Nanobody substitutions against a Bacillota nucleotidyltransferase family protein

The binder covers a patch where a short, exposed loop of the target meets the face of a nearby helix. The loop offers mostly backbone and a few nonpolar side chains, while the helix offers two tyrosines, a leucine and a methionine. The target is a nucleotidyltransferase family protein from Bacillota, and the sequence shown may be one domain of it. The binder is a nanobody, a single antibody domain that makes contact mainly through three loops, CDR1 to CDR3. All structures and binding outcomes here come from a structure prediction model; none has been measured in the laboratory.

Target sequence: MEETLCYIGRKLNDHHIRWAVGASVMLHQLGLIEHPQDVDIHVATEDIDKADEIFQSIGQKQPKKKTKQYSTQFFYQYKVNGVDIDVMAGLAINCADGIFQHVFDQQSISQVISKRGVKIPFAALEDWFVLYLLLPKREVKVEMIENYLQLYGLQHPFLLERALRGYIPKEARERVIRLLGRDKV

Starting nanobody: DVQLVESGGGSVQAGGSLRLSCAASGRTDGIINMAWFRQAPGKEREFVVAIFLRSDGRSYADSVKGRFTISVDNAKDTVYLQMNSLKPEDTAVYYCAAMSVSYEDEKVTIYWGLGTQVTVSS

The predicted pose of the binder on its target:
């Protein structure tokens, strides 16, 4: 998996794609999980067409599968060297009474780590806290991230504040506000 | 279960130095990071510094950057906090914390030491 991530990263970086890896690979990097599952990549919406060309040149684009919980503008799946890759731009999650719109930009990149000479940008726990909170059956990962951020404090409080600016379900909004309040105290 | 034991606290005049230690024992194989927090009387506990054992990364609170240094021994069971250029506002009980992950249970547990007193006189 790391070798394939570095191969992808070199290609994306050489073409100046704004991207970040999140979800299980991000959690694994922090030691919160033992085995990453898939590679989940966010790409800036303005770069998605070029990213799609790059991924099709190095792997096989897969048929779209079950996405009724998402209204994401671009959600592509690839297999690259036997590794499953999810690529998203304009990520949006369907909720009971609205749609949560995720913003991905330079502020969404928490840290850049060099692996095998390749700069790998990682997403922020704050963004994935909100994303997992809105997805079904993700409470374990929500609690892992929540405990991490409560202990060490927020590194990117702006990302939580930004998530509150648009639509977000009431229960999730209250939980985000509580997490923000602990950082200020 | 993990136990954390702090040592090295004491009294020092402003401008002085102290070195704190935190020894972890028990089931330490799940520890992914260790940290120092401090609590002055009448104030809330605040973050001081962390070391992330998997990446060898370090994070310092702004109030201590350049004055405090965290390190870890080769076995990664003991962390040290070198505190230089101490100020009266550094007076607090210093607590060691460790974040441990059980992959089998998919559970994060935070362990705390009992604390060690640091007093900095004017």

Residues are numbered sequentially along each chain, not by an antibody scheme. On the target, the loop is Gly31 to Glu34 and the helix face includes Met144, Tyr148, Leu151 and Tyr152. In the starting model, binder Asn33 hydrogen-bonds to target Tyr152, and binder Phe52 lies against Tyr148 and Tyr152. Met99 and Ile110 of CDR3 reach the helix, while Tyr103 reaches the loop. Each trial below is compared with the parent sequence, the best design so far.

1. Trial 1 makes the substitutions Ala35Val/Phe52Val/Tyr103Arg. Computed binding goes down sharply, and the parent sequence stays. In the parent, Ala35 just grazes target Tyr152, Phe52 packs against Tyr148 and Tyr152, and Tyr103 hydrogen-bonds to the backbone of Gly31 while touching Ile33 and Glu34. The variant has no reliably placed interface. Losing the aromatic ring at 52 may contribute, but the three changes are not separated.

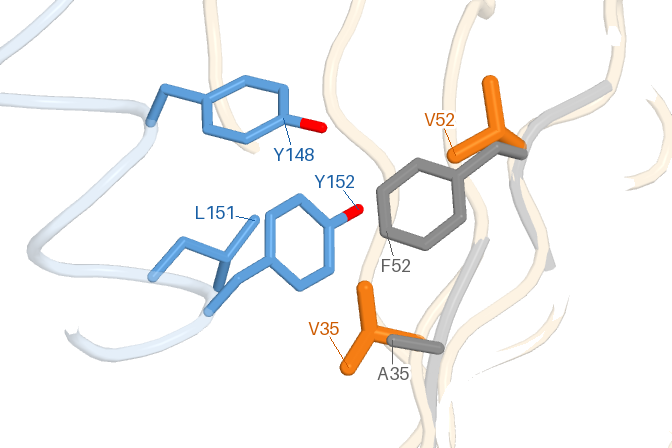
Phe52Val and Ala35Val, with the variant laid onto the earlier design's pose, near target Tyr148, Leu151 and Tyr152; old side chains are gray, new ones orange and target residues blue. Throughout, dashed lines are the polar contacts of just the one model drawn; only those that persist from model to model count as bonds in the text.

2. Trial 2 combines Ile32Val/Asn33Val/Arg54Asn. The set is expected to reduce affinity, so nothing is carried forward. Before the change, Ile32 packs on target Gly31 and Leu32, Asn33 hydrogen-bonds to Tyr152, and Arg54 leans on Gly31. The model does not place the variant with confidence. Valine cannot replace the asparagine's side-chain hydrogen bond, which is a likely part of the loss.

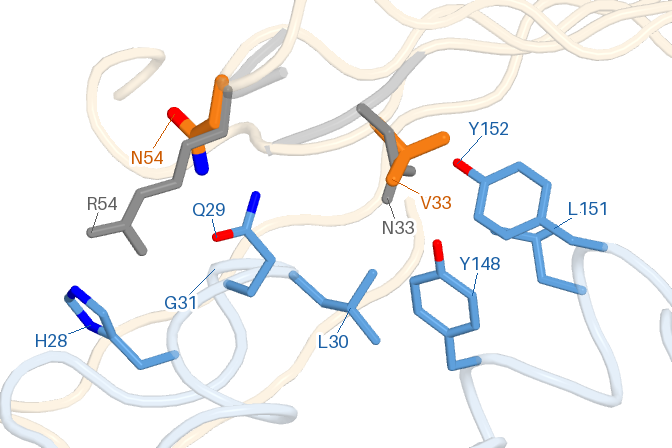
Arg54Asn and Asn33Val, with the variant laid onto the earlier design's pose, near target residues including Gly31, Leu151 and Tyr152.

3. Trial 3 tests Met34Phe/Arg54Leu/Glu106Leu. Computed binding goes down, and the parent sequence is unchanged. Arg54 packs on target Gly31, whereas Met34 has only a marginal contact with Tyr152, and Glu106 similarly slight ones with Val140 and Met144. No dependable pose emerges for the variant. These modest starting contacts do not explain the result or show which substitution matters most.

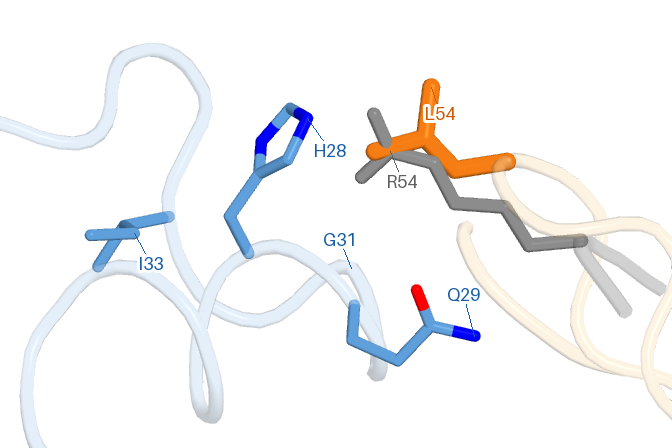
Arg54Leu near target His28, Gln29, Gly31 and Ile33.

4. Trial 4 brings together Met99Leu/Tyr103Glu/Glu106Lys. A large drop in computed binding follows, and the parent sequence is kept. Met99 had packed on target Tyr148, Leu151 and Tyr152; Tyr103 had held the Gly31 backbone by a hydrogen bond; Glu106 had brushed Val140 and Met144. The new side chains cannot be placed reliably. Leucine is still nonpolar, so the contacts do not say which change does the damage.

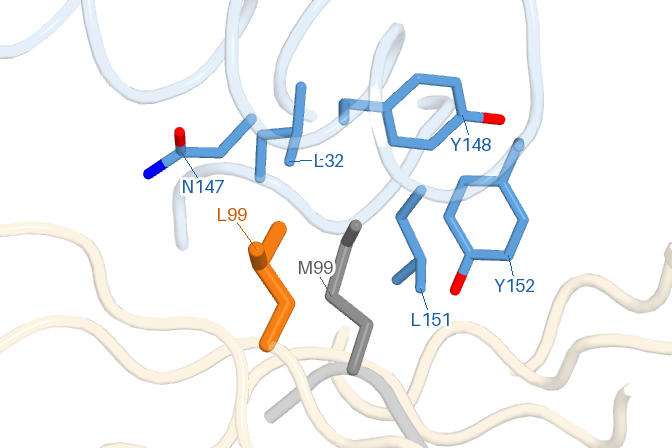
Met99Leu near target Leu32, Asn147, Tyr148, Leu151 and Tyr152.

5. Trial 5 introduces Arg54Thr/Asp105Glu/Thr109Gln. Computed binding goes up by a large margin, and all three substitutions enter the parent sequence. Thr54 makes only light contact with target Gln29, Leu30 and Gly31, where Arg54 had packed on Gly31. Positions 105 and 109 have no steady target contact before or after. Elsewhere, Val108 and Ile110 now also pack on Asn147. These gains are modest beside the predicted improvement, which the contacts do not fully explain.

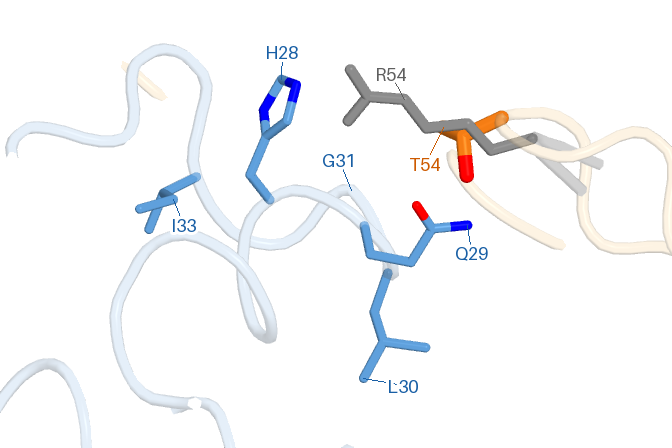
Arg54Thr near target His28, Gln29, Leu30, Gly31 and Ile33.

6. Trial 6 makes one substitution, Ile110Phe. It is expected to reduce affinity greatly, so Ile110 remains. In the parent sequence this CDR3 residue packs on target Asn147 and Leu151; with phenylalanine, the model loses confidence in the interface. The likely problem is size, since the aromatic ring is bulkier than the isoleucine side chain.

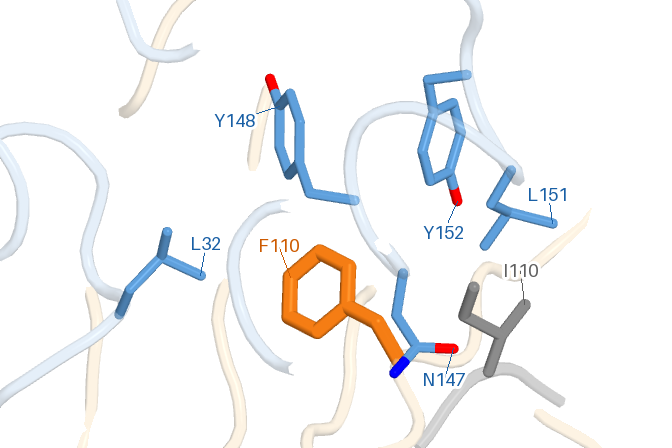
Ile110Phe near target Leu32, Asn147, Tyr148, Leu151 and Tyr152.

7. Trial 7 pairs a second aromatic at that position with two other changes: Ala35Thr/Val108Ile/Ile110Tyr. Computed binding falls far below that of the parent sequence, which stands. Ala35 now packs on target Tyr152, and Val108 packs on Met144 and Asn147, with its backbone hydrogen-bonded to Asn147. None of these contacts is confidently retained. Tyrosine's bulk at 110 may be a cause, although the other two substitutions could also contribute.

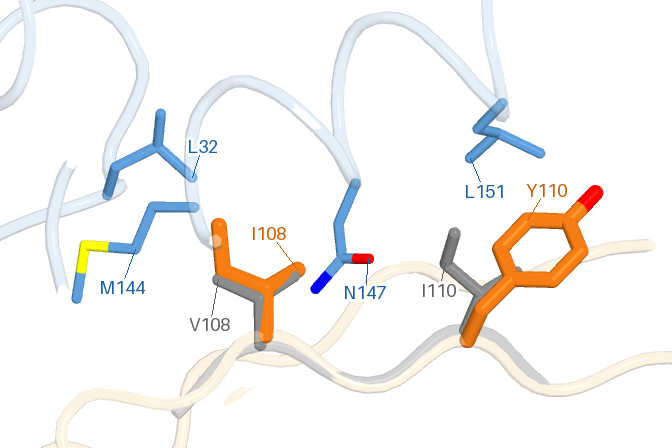
Val108Ile and Ile110Tyr, with the variant laid onto the earlier design's pose, near target Leu32, Met144, Asn147 and Leu151.

8. Trial 8 changes a single CDR2 residue, Gly57Arg. Computed binding goes up, and Arg57 joins the parent sequence. Glycine had no steady contact with the target. The arginine side chain hydrogen-bonds to the backbone of target Leu30 and to Tyr148, and also packs on Leu30. A long side chain with several hydrogen-bonding groups plausibly accounts for the gain.

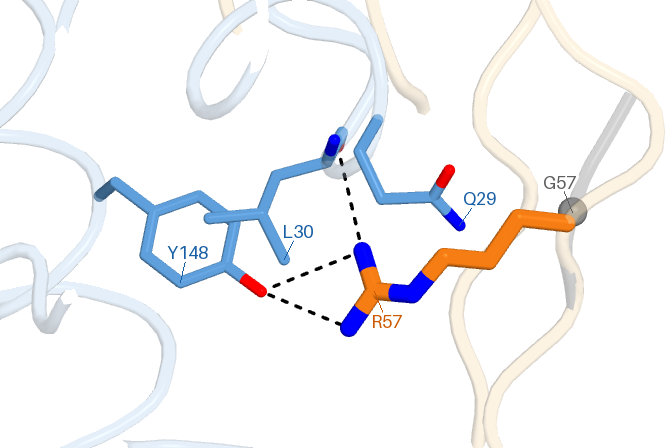
Gly57Arg, with the old binder laid onto the new pose, near target Gln29, Leu30 and Tyr148.

9. Trial 9 applies Val101Glu/Tyr103Asp/Lys107Leu. The result is a steep fall in computed binding, and the parent sequence does not change. Val101 had packed on target Met144 and Tyr103 on Val140, while Lys107 had lightly touched Val140 and Glu143. The variant's interface is unresolved. A charged glutamate is a poor match for nonpolar Met144, though its share of the loss is unknown.

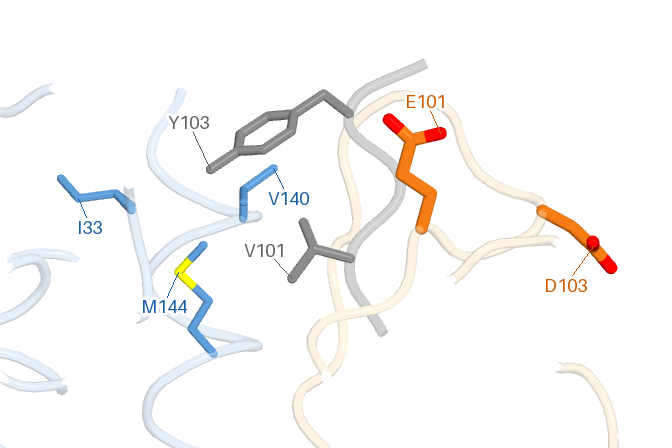
Val101Glu and Tyr103Asp near target Ile33, Val140 and Met144.

10. Trial 10 swaps one aromatic for another with Phe52Trp. This is expected to reduce affinity strongly, and Phe52 stays. Here the model still shows contacts: Trp52 packs on target Tyr148 and Tyr152 and reaches Leu32, but gives up Gly31. Arg57 also loses its hydrogen bond to Tyr148. The larger ring may disturb its surroundings, yet these shifts look small for so large a drop.

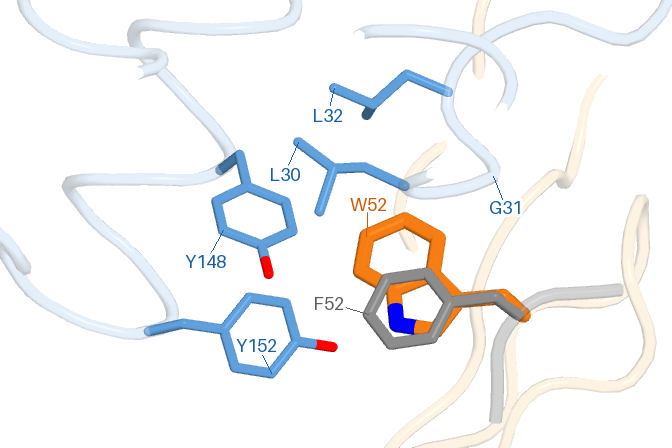
Phe52Trp near target Leu30, Gly31, Leu32, Tyr148 and Tyr152.

11. Trial 11 goes the other way in size with Phe52Gly. Computed binding goes down heavily, and the parent sequence is retained. Phe52 had packed on target Gly31, Tyr148 and Tyr152. Glycine has no side chain to fill that space, a simple likely reason why the model no longer finds a trustworthy interface.

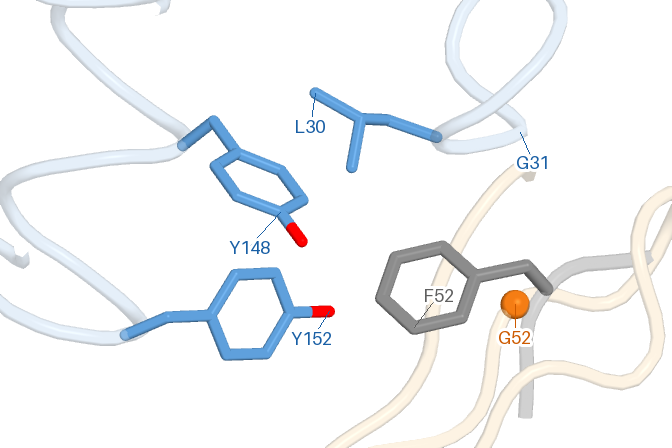
Phe52Gly near target Leu30, Gly31, Tyr148 and Tyr152.

12. Trial 12 joins Ala35Gly/Ala50Asp/Arg57Gly. Affinity is expected to be much reduced, so none of the three is adopted. Both alanines pack on target Tyr152, and Arg57 supplies the hydrogen bonds to the Leu30 backbone and Tyr148. The model gives no secure placement for the replacements. Removing Arg57 takes away those bonds, but the combined test cannot measure that loss alone.

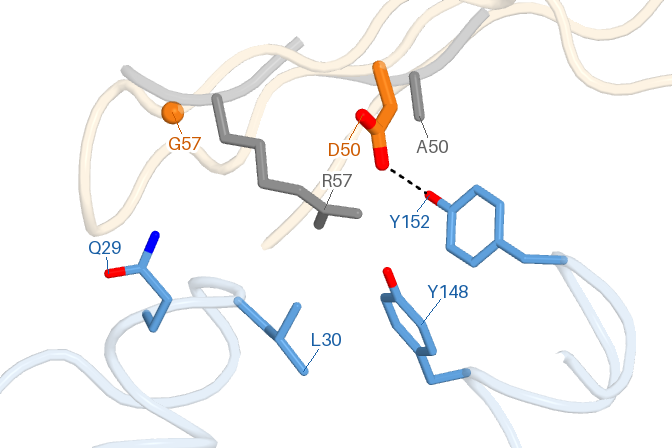
Arg57Gly and Ala50Asp near target Gln29, Leu30, Tyr148 and Tyr152.

13. Trial 13 tries Val101Tyr/Lys107Asn/Ile110His. Computed binding goes down by a wide margin, leaving the parent sequence in place. Val101 packs on target Met144, Ile110 packs on Asn147 and Leu151, and Lys107 sits at the edge of Val140 and Glu143. The variant's contacts are uncertain. Rings now replace two compact side chains, and may fit poorly.

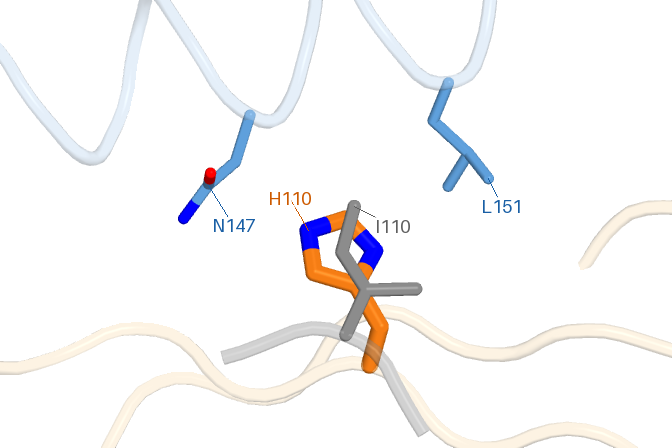
Ile110His near target Asn147 and Leu151.

14. Trial 14 combines Ser55Ile/Tyr103Glu/Ile110Thr. Computed binding goes up, and all three substitutions are carried forward. Ile55 packs on target Gly31, which Ser55 had barely met, while Glu103 keeps only a faint contact with Val140. Thr110 still packs on Leu151 and adds hydrogen bonds to Asn147 from both its side chain and its backbone. Val108 gains a backbone hydrogen bond to Asn147. Arg57 exchanges its bonds to the Leu30 backbone and Tyr148 for one to the Gln29 backbone. Threonine's small, polar side chain plausibly helps, but the trial does not isolate it.

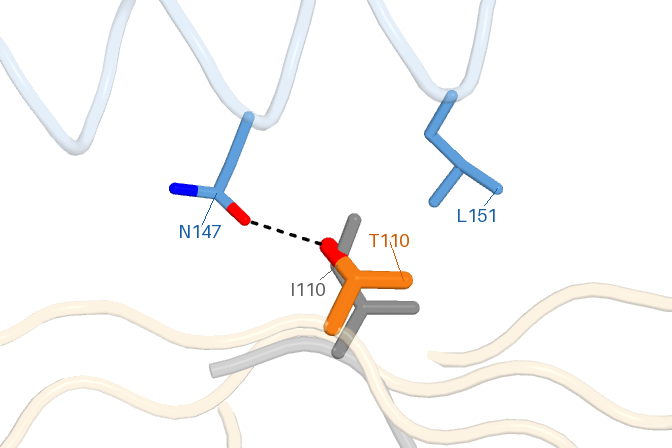
Ile110Thr near target Asn147 and Leu151.

15. Trial 15 makes Asn33Leu/Thr54Ser/Lys107His. Computed binding drops severely, and the parent sequence is kept. Leu33 loses the hydrogen bond to target Tyr152 and only skims Leu151 and Tyr152. Ser54 still packs on Glu34 but loses Thr54's hydrogen bond to the Gly31 backbone. His107 gains one to Glu143, and Phe52 gains contact with Leu30, while Ala35, Phe37 and Ala50 all lose their packing on Tyr152. Leucine's inability to hydrogen-bond is a likely factor, among several changes.

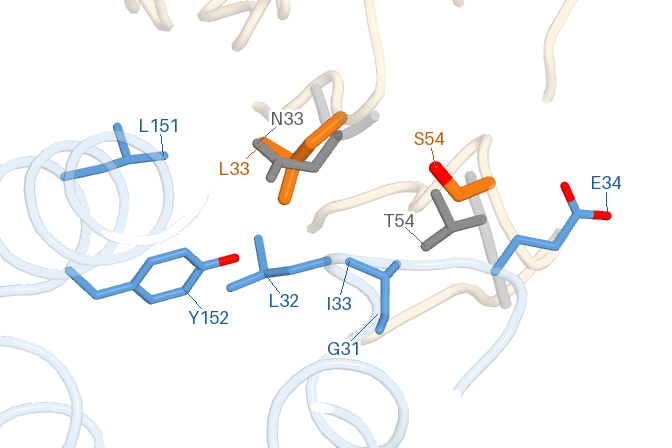
Thr54Ser and Asn33Leu near target Gly31, Leu32, Ile33, Glu34, Leu151 and Tyr152.

The best design overall is the one from trial 14. It carries Arg54Thr, Ser55Ile, Gly57Arg, Tyr103Glu, Asp105Glu, Thr109Gln and Ile110Thr, and its computed binding is far better than that of the starting nanobody.

Final nanobody: DVQLVESGGGSVQAGGSLRLSCAASGRTDGIINMAWFRQAPGKEREFVVAIFLTIDRRSYADSVKGRFTISVDNAKDTVYLQMNSLKPEDTAVYYCAAMSVSEEEEKVQTYWGLGTQVTVSS

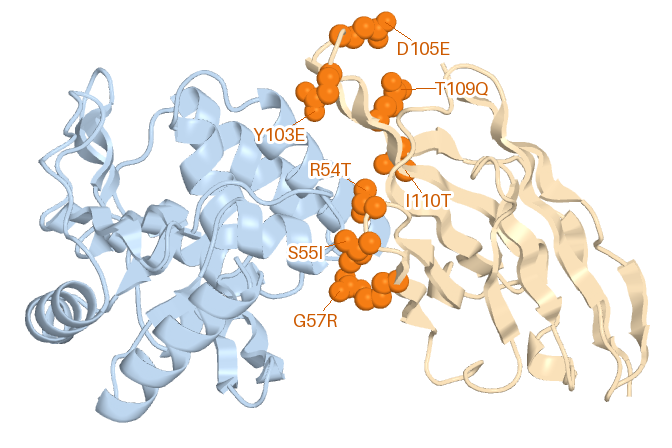
The whole final complex, with the target pale blue, the binder pale orange and the side chains that differ from the start shown as orange spheres.

What this target wants from a binder, as far as the predictions go, is a close nonpolar fit on the helix with hydrogen bonds at chosen points. Position 52 gives the clearest lesson: phenylalanine is favored against Tyr148 and Tyr152, and both tryptophan and glycine fail when tested alone. Asn33 is best kept for its hydrogen bond to Tyr152, since valine and leucine both accompany losses, though always with other changes. Small Ala35 and Ala50, together with Phe37 and Phe47, complete the packing around Tyr152.

In CDR3, position 110 favors a compact side chain beside Asn147 and Leu151. Phenylalanine fails there alone, tyrosine and histidine fail in combinations, and threonine succeeds in one. Nonpolar Met99 and Val101 suit the helix, and the predictions give no support for the replacements tried there. Along the loop, Arg57 has the firmest support, as a long side chain that can hydrogen-bond. Thr54 and Ile55 belong to successful sets, but their separate contributions remain unknown. The predictions favor avoiding oversized rings at 52 and 110, an empty position 52, and the loss of hydrogen-bonding ability at 33.